Biochemist: The target is 3-methyl-2-oxobutanoate hydroxymethyltransferase from a Flavobacteriaceae bacterium: MQFTKRTLIVLMIFSIGSLFGQSKPSDLVKTFFEDFHRQDTLQLANHFVSDAVMKSISQDATGQTKISTLAIERFVQSIGSMPSNRKFEEKILAYEVKEDGLMAKVWTPYEFYIDQKLSHTVVNLFVLSKINEEWKIVFLIDTRYR

The starting antibody Fv, numbered sequentially along each chain, is: VH: QVQLQQSGADLVRPGASVKLSCTASGFTVADFYIHWVKQRPEQGLEWIGRILPKKGDIKYAPKFQDKATLTADTSSNTAYLQLSSLTSEDTAVYYCGRFGNKSSWGQGTTLTVSS VL: DIVMTQSQKLMSTSVGDRVSITCKASQIIFLPLAWYQQKPGQSPKPLIYLVSLRHTGVPDRFTGSGSGTDFTLTINNVQSDDLADYFCLQNKGSSMTFGAGTKLELK

Structure prediction before any mutation:
Amino acid sequence: MQFTKRTLIVLMIFSIGSLFGQSKPSDLVKTFFEDFHRQDTLQLANHFVSDAVMKSISQDATGQTKISTLAIERFVQSIGSMPSNRKFEEKILAYEVKEDGLMAKVWTPYEFYIDQKLSHTVVNLFVLSKINEEWKIVFLIDTRYR
Amino acid sequence: QVQLQQSGADLVRPGASVKLSCTASGFTVADFYIHWVKQRPEQGLEWIGRILPKKGDIKYAPKFQDKATLTADTSSNTAYLQLSSLTSEDTAVYYCGRFGNKSSWGQGTTLTVSS
Amino acid sequence: DIVMTQSQKLMSTSVGDRVSITCKASQIIFLPLAWYQQKPGQSPKPLIYLVSLRHTGVPDRFTGSGSGTDFTLTINNVQSDDLADYFCLQNKGSSMTFGAGTKLELK
């Protein structure tokens, strides 16, 4: 019976954090995908810190692993440049979160469709930091499979 | 392709209210942040606020918190700026805009508040 | 609020010249920095977004650069059609603010 009182105190501390506008790490990632889908380059860029790093991992036709680093402005521009008459869809299969105070990671396996045809599968790892009560992307890496 | 068409010039009396419109073509207004900006020759450009109609996400600049009300009507693809308790300080050109890689400003609405 | 300062109010130039218009922010800006052109009686026309990316239809003689608090719009090979007011704007986080503008005129 004494365990229940201490559990309630912990829950009240969590509730206080929520009342001051603290968002979940997964909420940042959901908003990121919403801004990605609407091709809103301004809001999409605002999710990143200025020195964020983005990488992509794939294999070429010979099976050799290829790692590329992408500047955030180049990534954001590429999203904004996609033709508006193309129908694309992001199907996020899971949001797997681990949080440690000011840091979080979010693992998102997802499928990307263009004109209702599967283009590729992706796994994203978002590394987030809490800055001024907001989660921001400090590192993003994906793997791509066809 | 992305265009914003604003309502015509308006002449109003001090103390009245006015509602300015901004109709989108080439995109769905509900899905994007629509911004409003005030321009006066000596004061330059001032951001009034923004609305993302789909989420009900509205933010005002502190200066306009008690002056402006932002709304949208998704069925007519139109965003609105309502200005209340009008004074001569509200005489300006008002723009709506969508910003980013597909930026577009409306043509502007001239509001004159005359006693 | 982030203050955007364009210290040059008026710049005189000649056709074919290179002109640099500066904009200084009171705080660090990452990416949401843009440049607009405005002619008398017209709405602003977009030139540059995300510091350095040209809007569709903008000639490549317009380039944006900078980082941190210091940003530059460069116009190479100035044309008579480039005579206008130029202003920066920022949209970091919760608000948007504008530079006061720089008027470009021909000698």

Structural biologist: Every structure here, and every gain, loss or tie in binding, is computed rather than measured.

Biochemist: The first round is VH D31R + VL L31M. What do these CDR1 residues touch?

Structural biologist: The starting antibody has no reliable placement, so their contacts are unknown. The pair is expected to reduce affinity. The variant is equally hard to place, leaving no structural explanation, and the start remains the parent.

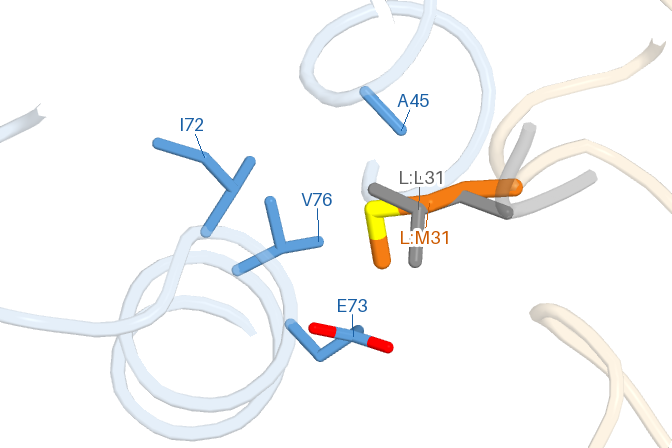
VL L31M near target A45, I72, E73 and V76, with the old side chain gray, the new one orange and target residues blue. Here and below, any dashes link polar atoms that lie close in one sampled model; the discussion ignores those that don't recur across predictions.

Biochemist: What about VL L31W + L53W + K92H, one replacement in each VL loop?

Structural biologist: Again the old contacts are unknown, and the prediction is reduced affinity. Two tryptophans add considerable aromatic surface, yet no dependable binding mode emerges. The parent stays.

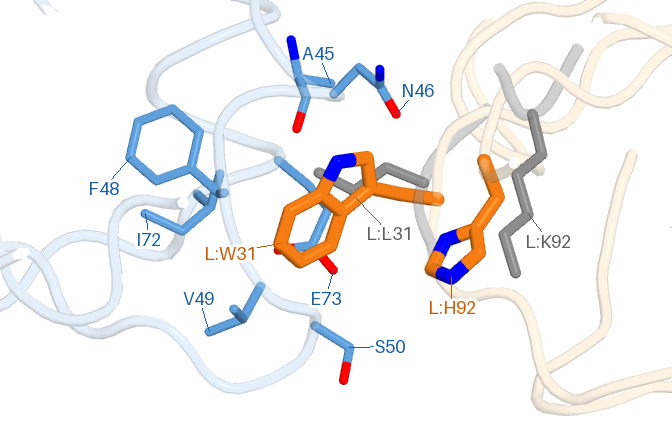
VL L31W and K92H near target A45, N46, V49, I72 and E73.

Biochemist: And VH K55S + VL P32A + N91Q?

Structural biologist: Starting from the same unplaced residues, this set is expected to enhance affinity and becomes the parent. A pose now appears: VL Q91 rests against target L42 and hydrogen-bonds through its backbone to N46, while VL A32 grazes both. VH S55 makes no lasting contact. Glutamine's extra reach or removal of the rigid proline may help seat the loops, but the three share the credit.

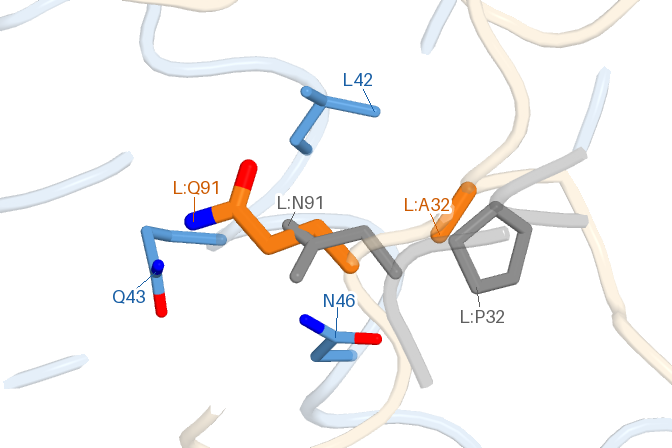
VL N91Q and P32A beside target L42, Q43 and N46.

Biochemist: How does VH R98Y + VL F30P fare?

Structural biologist: VH R98, at the base of CDR-H3, only brushes target R38, whereas VL F30 lies against S50 and I72. Affinity is expected to fall sharply, and the pose becomes uncertain. Proline probably cannot replace the phenyl ring's hydrophobic cover, though losing the arginine could also disturb CDR-H3.

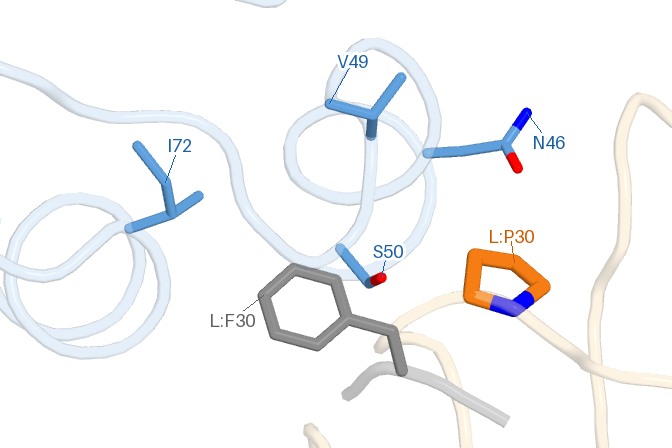
VL F30P near target N46, V49, S50 and I72.

Biochemist: Take VL Y49F + L50R + L53F, in and beside CDR-L2.

Structural biologist: Framework VL Y49 contacts target T41, VL L50 contacts T41 and V76, and VL L53 meets Q77. Together the replacements are expected to reduce affinity greatly, with no trustworthy pose left. A long, charged arginine may suit the surface around V76 poorly, but its effect isn't isolated.

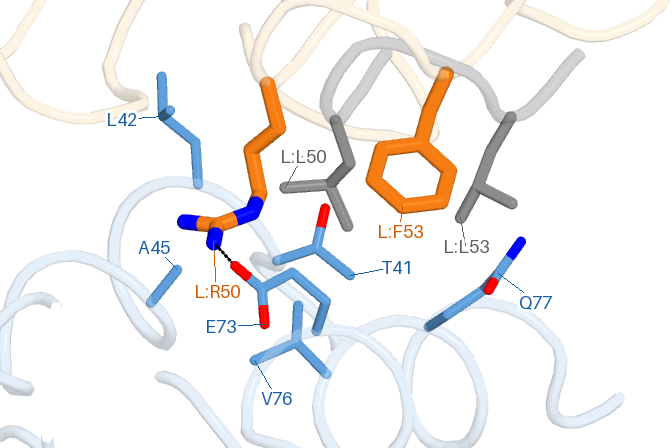
VL L50R and L53F near target T41, E73, V76 and Q77.

Biochemist: What happens with VL L50Y + L53A?

Structural biologist: These are the same leucines, facing target T41, V76 and Q77. Another large reduction in affinity is predicted, and the placement is lost. Tyrosine might crowd VL position 50, while alanine would offer Q77 little contact. The parent is unchanged.

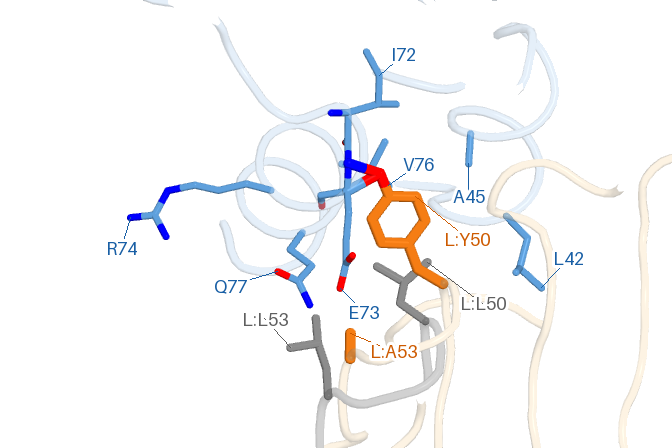
VL L50Y and L53A near target A45, E73, V76 and Q77.

Biochemist: Next comes VH D31W + VL Q91N.

Structural biologist: VH D31 makes a backbone hydrogen bond to target R38, and VL Q91 engages L42 and N46. The pair is expected to reduce affinity severely, leaving the antibody without a clear position. It removes a negative charge near an arginine and shortens the side chain against L42; either could matter.

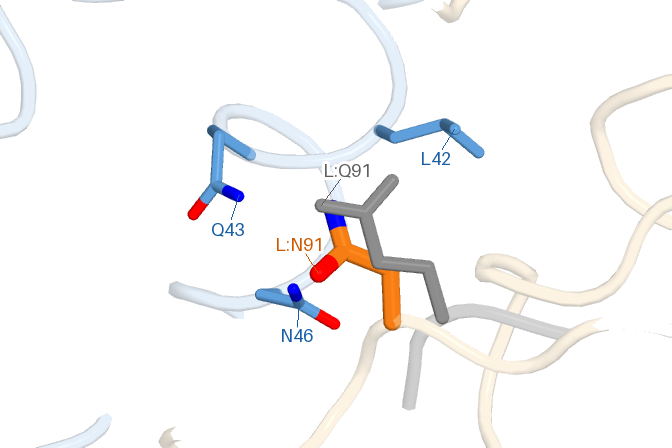
VL Q91N beside target L42, Q43 and N46.

Biochemist: And VH A30K + K54G + VL L53N?

Structural biologist: Neither VH residue touches the target consistently, while VL L53 leans on Q77. Predicted affinity drops steeply. With no credible pose for the variant, the contacts can't tell us which replacement is responsible. The parent stays.

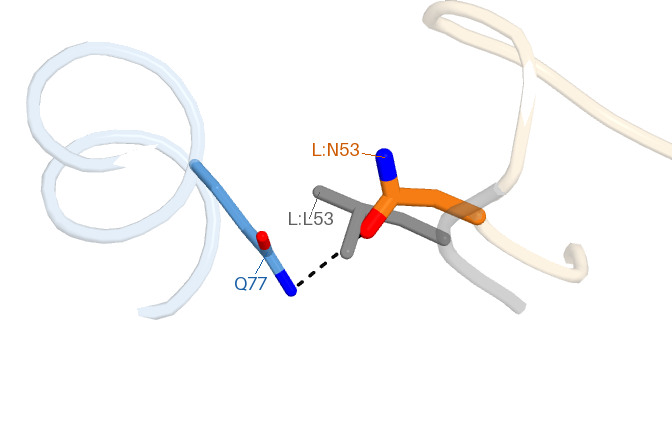
VL L53N beside target Q77.

Biochemist: What does VH L52I + VL Y49N + G93N do?

Structural biologist: VH L52 sits against target R38, VL Y49 against T41, and the backbone of VL G93 bonds to N46. The combination is expected to reduce affinity substantially, and the pose is no longer dependable. Losing the tyrosine ring or glycine's backbone freedom could plausibly loosen the fit.

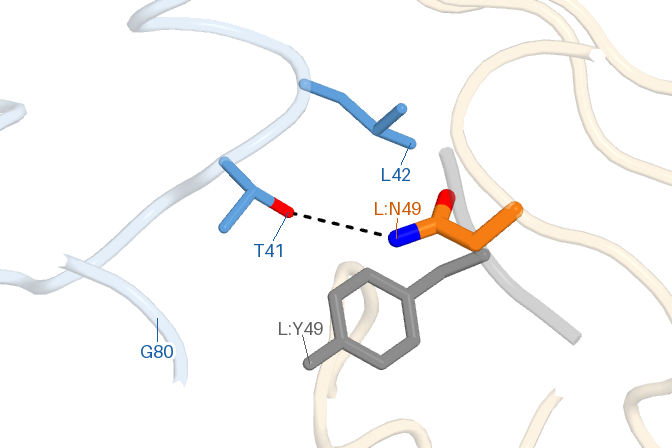
VL Y49N near target T41, L42 and G80.

Biochemist: Consider VH F32R + VL A32G + S52T.

Structural biologist: VH F32 contacts target R38. VL A32 skims L42 and N46, and VL S52 skims Q77. Affinity is expected to stay about the same, so the parent is retained. VH R32 still lies along R38, VL G32 grazes only L42, and VL T52 has no persistent partner. VH N101 gains a hydrogen bond to T41 while VL Q91 loses its bond to N46, perhaps an even trade.

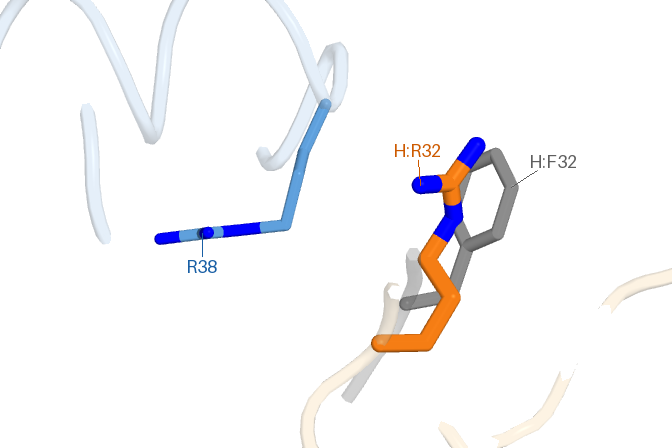
VH F32R beside target R38.

Biochemist: How about VH L52K + K54G, both in CDR-H2?

Structural biologist: VH L52 rests on target R38, and VH K54 has no regular partner. This pair is expected to enhance affinity and is carried forward. VH K52 forms a salt bridge with target D35, despite sitting near the positive R38, while VH G54 stays out of contact. VH D31 swaps its backbone bond to R38 for packing and a salt bridge. VH N101 now bonds to T41 through its side chain instead of its backbone, and loses a bond to G80's backbone. Matching both charges on that target helix probably helps, though the glycine may contribute.

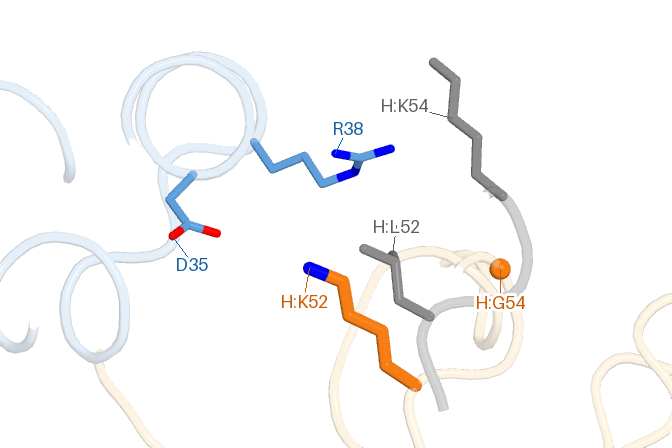
VH L52K and K54G near target D35 and R38.

Biochemist: What follows from VH P53A + VL L53N?

Structural biologist: VH P53 has no stable target contact, and VL L53 lies against Q77. Enhanced affinity is predicted, making this the new parent. VL N53 hydrogen-bonds to Q77, amide to amide, which plausibly suits that polar residue better than leucine does. VH A53 still makes no steady contact but could alter its loop. Both VL L53N and VH K54G appeared in the unfavorable set with VH A30K, so that lysine, or the different background, may explain the earlier loss.

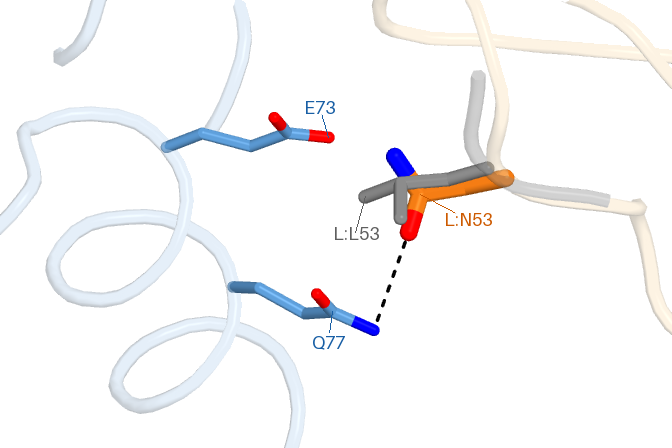
VL L53N beside target E73 and Q77.

Biochemist: Now VH Y33N + VL L50M.

Structural biologist: VH Y33 presses against target Q43, and VL L50 lightly contacts T41, A45, E73 and V76. The pair is expected to reduce affinity markedly, and no firm pose remains. Asparagine may be too short to cover Q43. Every replacement of VL L50 so far has also accompanied a large loss, though never alone.

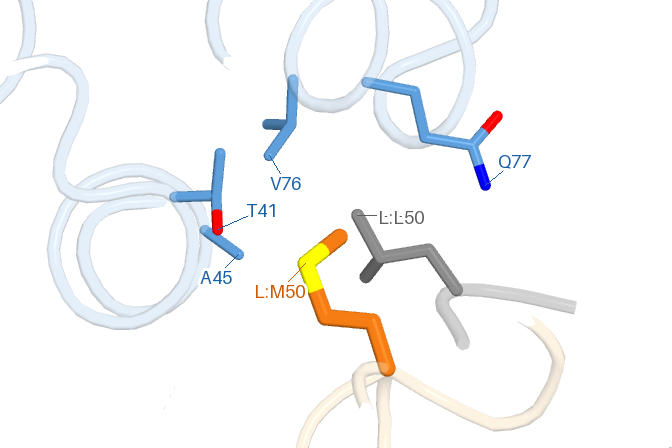
VL L50M near target T41, A45, V76 and Q77.

Biochemist: What of VH K52Y + S55M + VL Q91Y?

Structural biologist: VH K52 pairs with target D35, VH S55 has no consistent contact, and VL Q91 meets L42 and N46. Expected affinity is far lower, with an unreliable placement. Tyrosine cannot make the salt bridge to D35, and a ring at VL position 91 may fit poorly against L42.

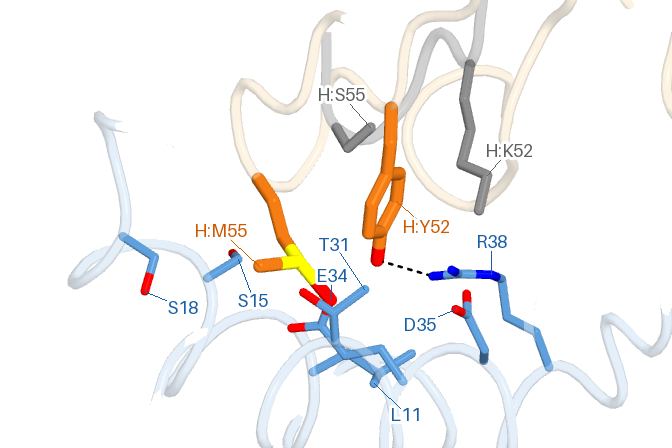
VH K52Y and S55M near target T31, E34, D35 and R38.

Biochemist: And VL N53L + Q91N, restoring two starting residues?

Structural biologist: VL N53 bonds to target Q77, while VL Q91 touches L42 and bonds to N46. The reversal is expected to reduce affinity greatly, although the pose survives. VL L53 contacts Q77 without the hydrogen bond, VL N91 keeps both interactions, and VL L50 settles against V76. The missing bond may contribute, but the contacts hardly explain so large a drop.

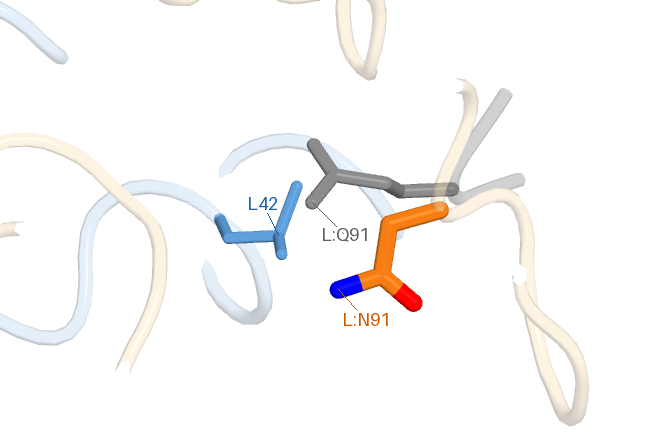
VL Q91N beside target L42.

Biochemist: How does VH Y33R + F99L compare with the parent?

Structural biologist: VH Y33 contacts target Q43, and VH F99 just reaches L42. A major reduction in affinity is expected. The pose shifts: VH R33 keeps Q43 and forms salt bridges with D35 and D40, while VH L99 grazes D40. VH K52 switches from D35 to E34, VH F32 leaves D40, and VH N101 trades its T41 bond for one to G80's backbone. VH D31 regains a backbone bond to R38. The new salt bridges apparently cannot compensate for losing two aromatic rings and rearranging their neighbors.

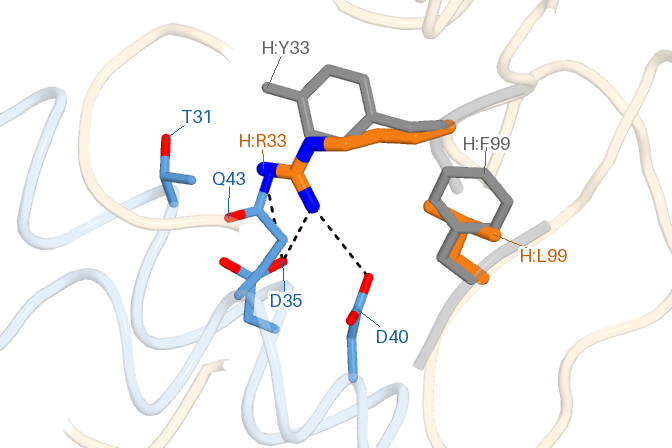
VH Y33R and F99L near target D35, D40 and Q43, with the old binder laid onto the new pose.

Biochemist: What about VH D31K + VL F30Y?

Structural biologist: VH D31 nestles against target R38 in a salt bridge, and VL F30 covers V49, S50 and I72. These replacements are expected to reduce affinity drastically, and the pose becomes doubtful. Lysine would turn attraction to R38 into repulsion, and tyrosine's hydroxyl may be unwelcome on that largely nonpolar patch.

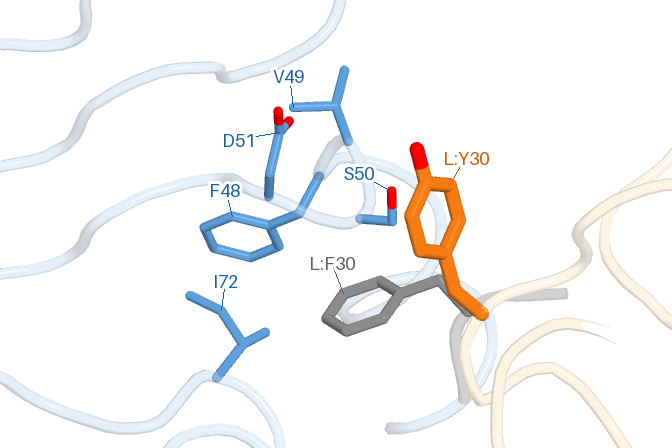
VL F30Y near target V49, S50 and I72, with the variant laid onto the earlier design's pose.

Biochemist: Which design comes out best overall?

Structural biologist: The parent carrying VH L52K + P53A + K54G + K55S and VL P32A + L53N + N91Q. Its predicted affinity is far above the start's, with moderate confidence in the interface. Its sequence is: VH: QVQLQQSGADLVRPGASVKLSCTASGFTVADFYIHWVKQRPEQGLEWIGRIKAGSGDIKYAPKFQDKATLTADTSSNTAYLQLSSLTSEDTAVYYCGRFGNKSSWGQGTTLTVSS VL: DIVMTQSQKLMSTSVGDRVSITCKASQIIFLALAWYQQKPGQSPKPLIYLVSNRHTGVPDRFTGSGSGTDFTLTINNVQSDDLADYFCLQQKGSSMTFGAGTKLELK

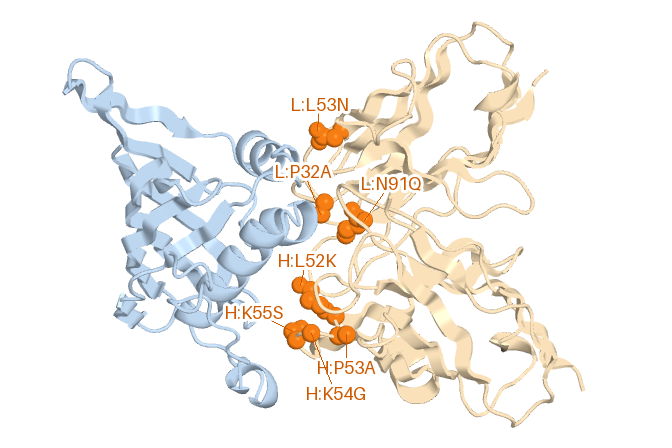
The whole final complex, with the target pale blue, the binder pale orange and side chains differing from the start as orange spheres.

Biochemist: So what does this target want from a binder?

Structural biologist: On the VH side, the predictions favor complementary charges: VH D31 for target R38 and VH K52 for D35. Aromatic VH F32 covers R38 and D40, though a variant with arginine there held level. VH Y33 covers Q43, and the amide of VH N101 bonds to T41.

On the VL side, they favor hydrophobic VL F30 and L31 around target I72, reaching V49, S50 and A45. Small polar side chains suit the adjoining helix surface, with VL S52 bonding to E73 and VL N53 to Q77. Glutamine is preferred at VL position 91, against L42 and N46.

Since replacements always came in groups, the cautions are inferences. The predictions discourage positive or bulky residues at VH position 31, replacing VL F30 or L50, removing the VH Y33 ring, and adding salt bridges at the expense of the surrounding fit.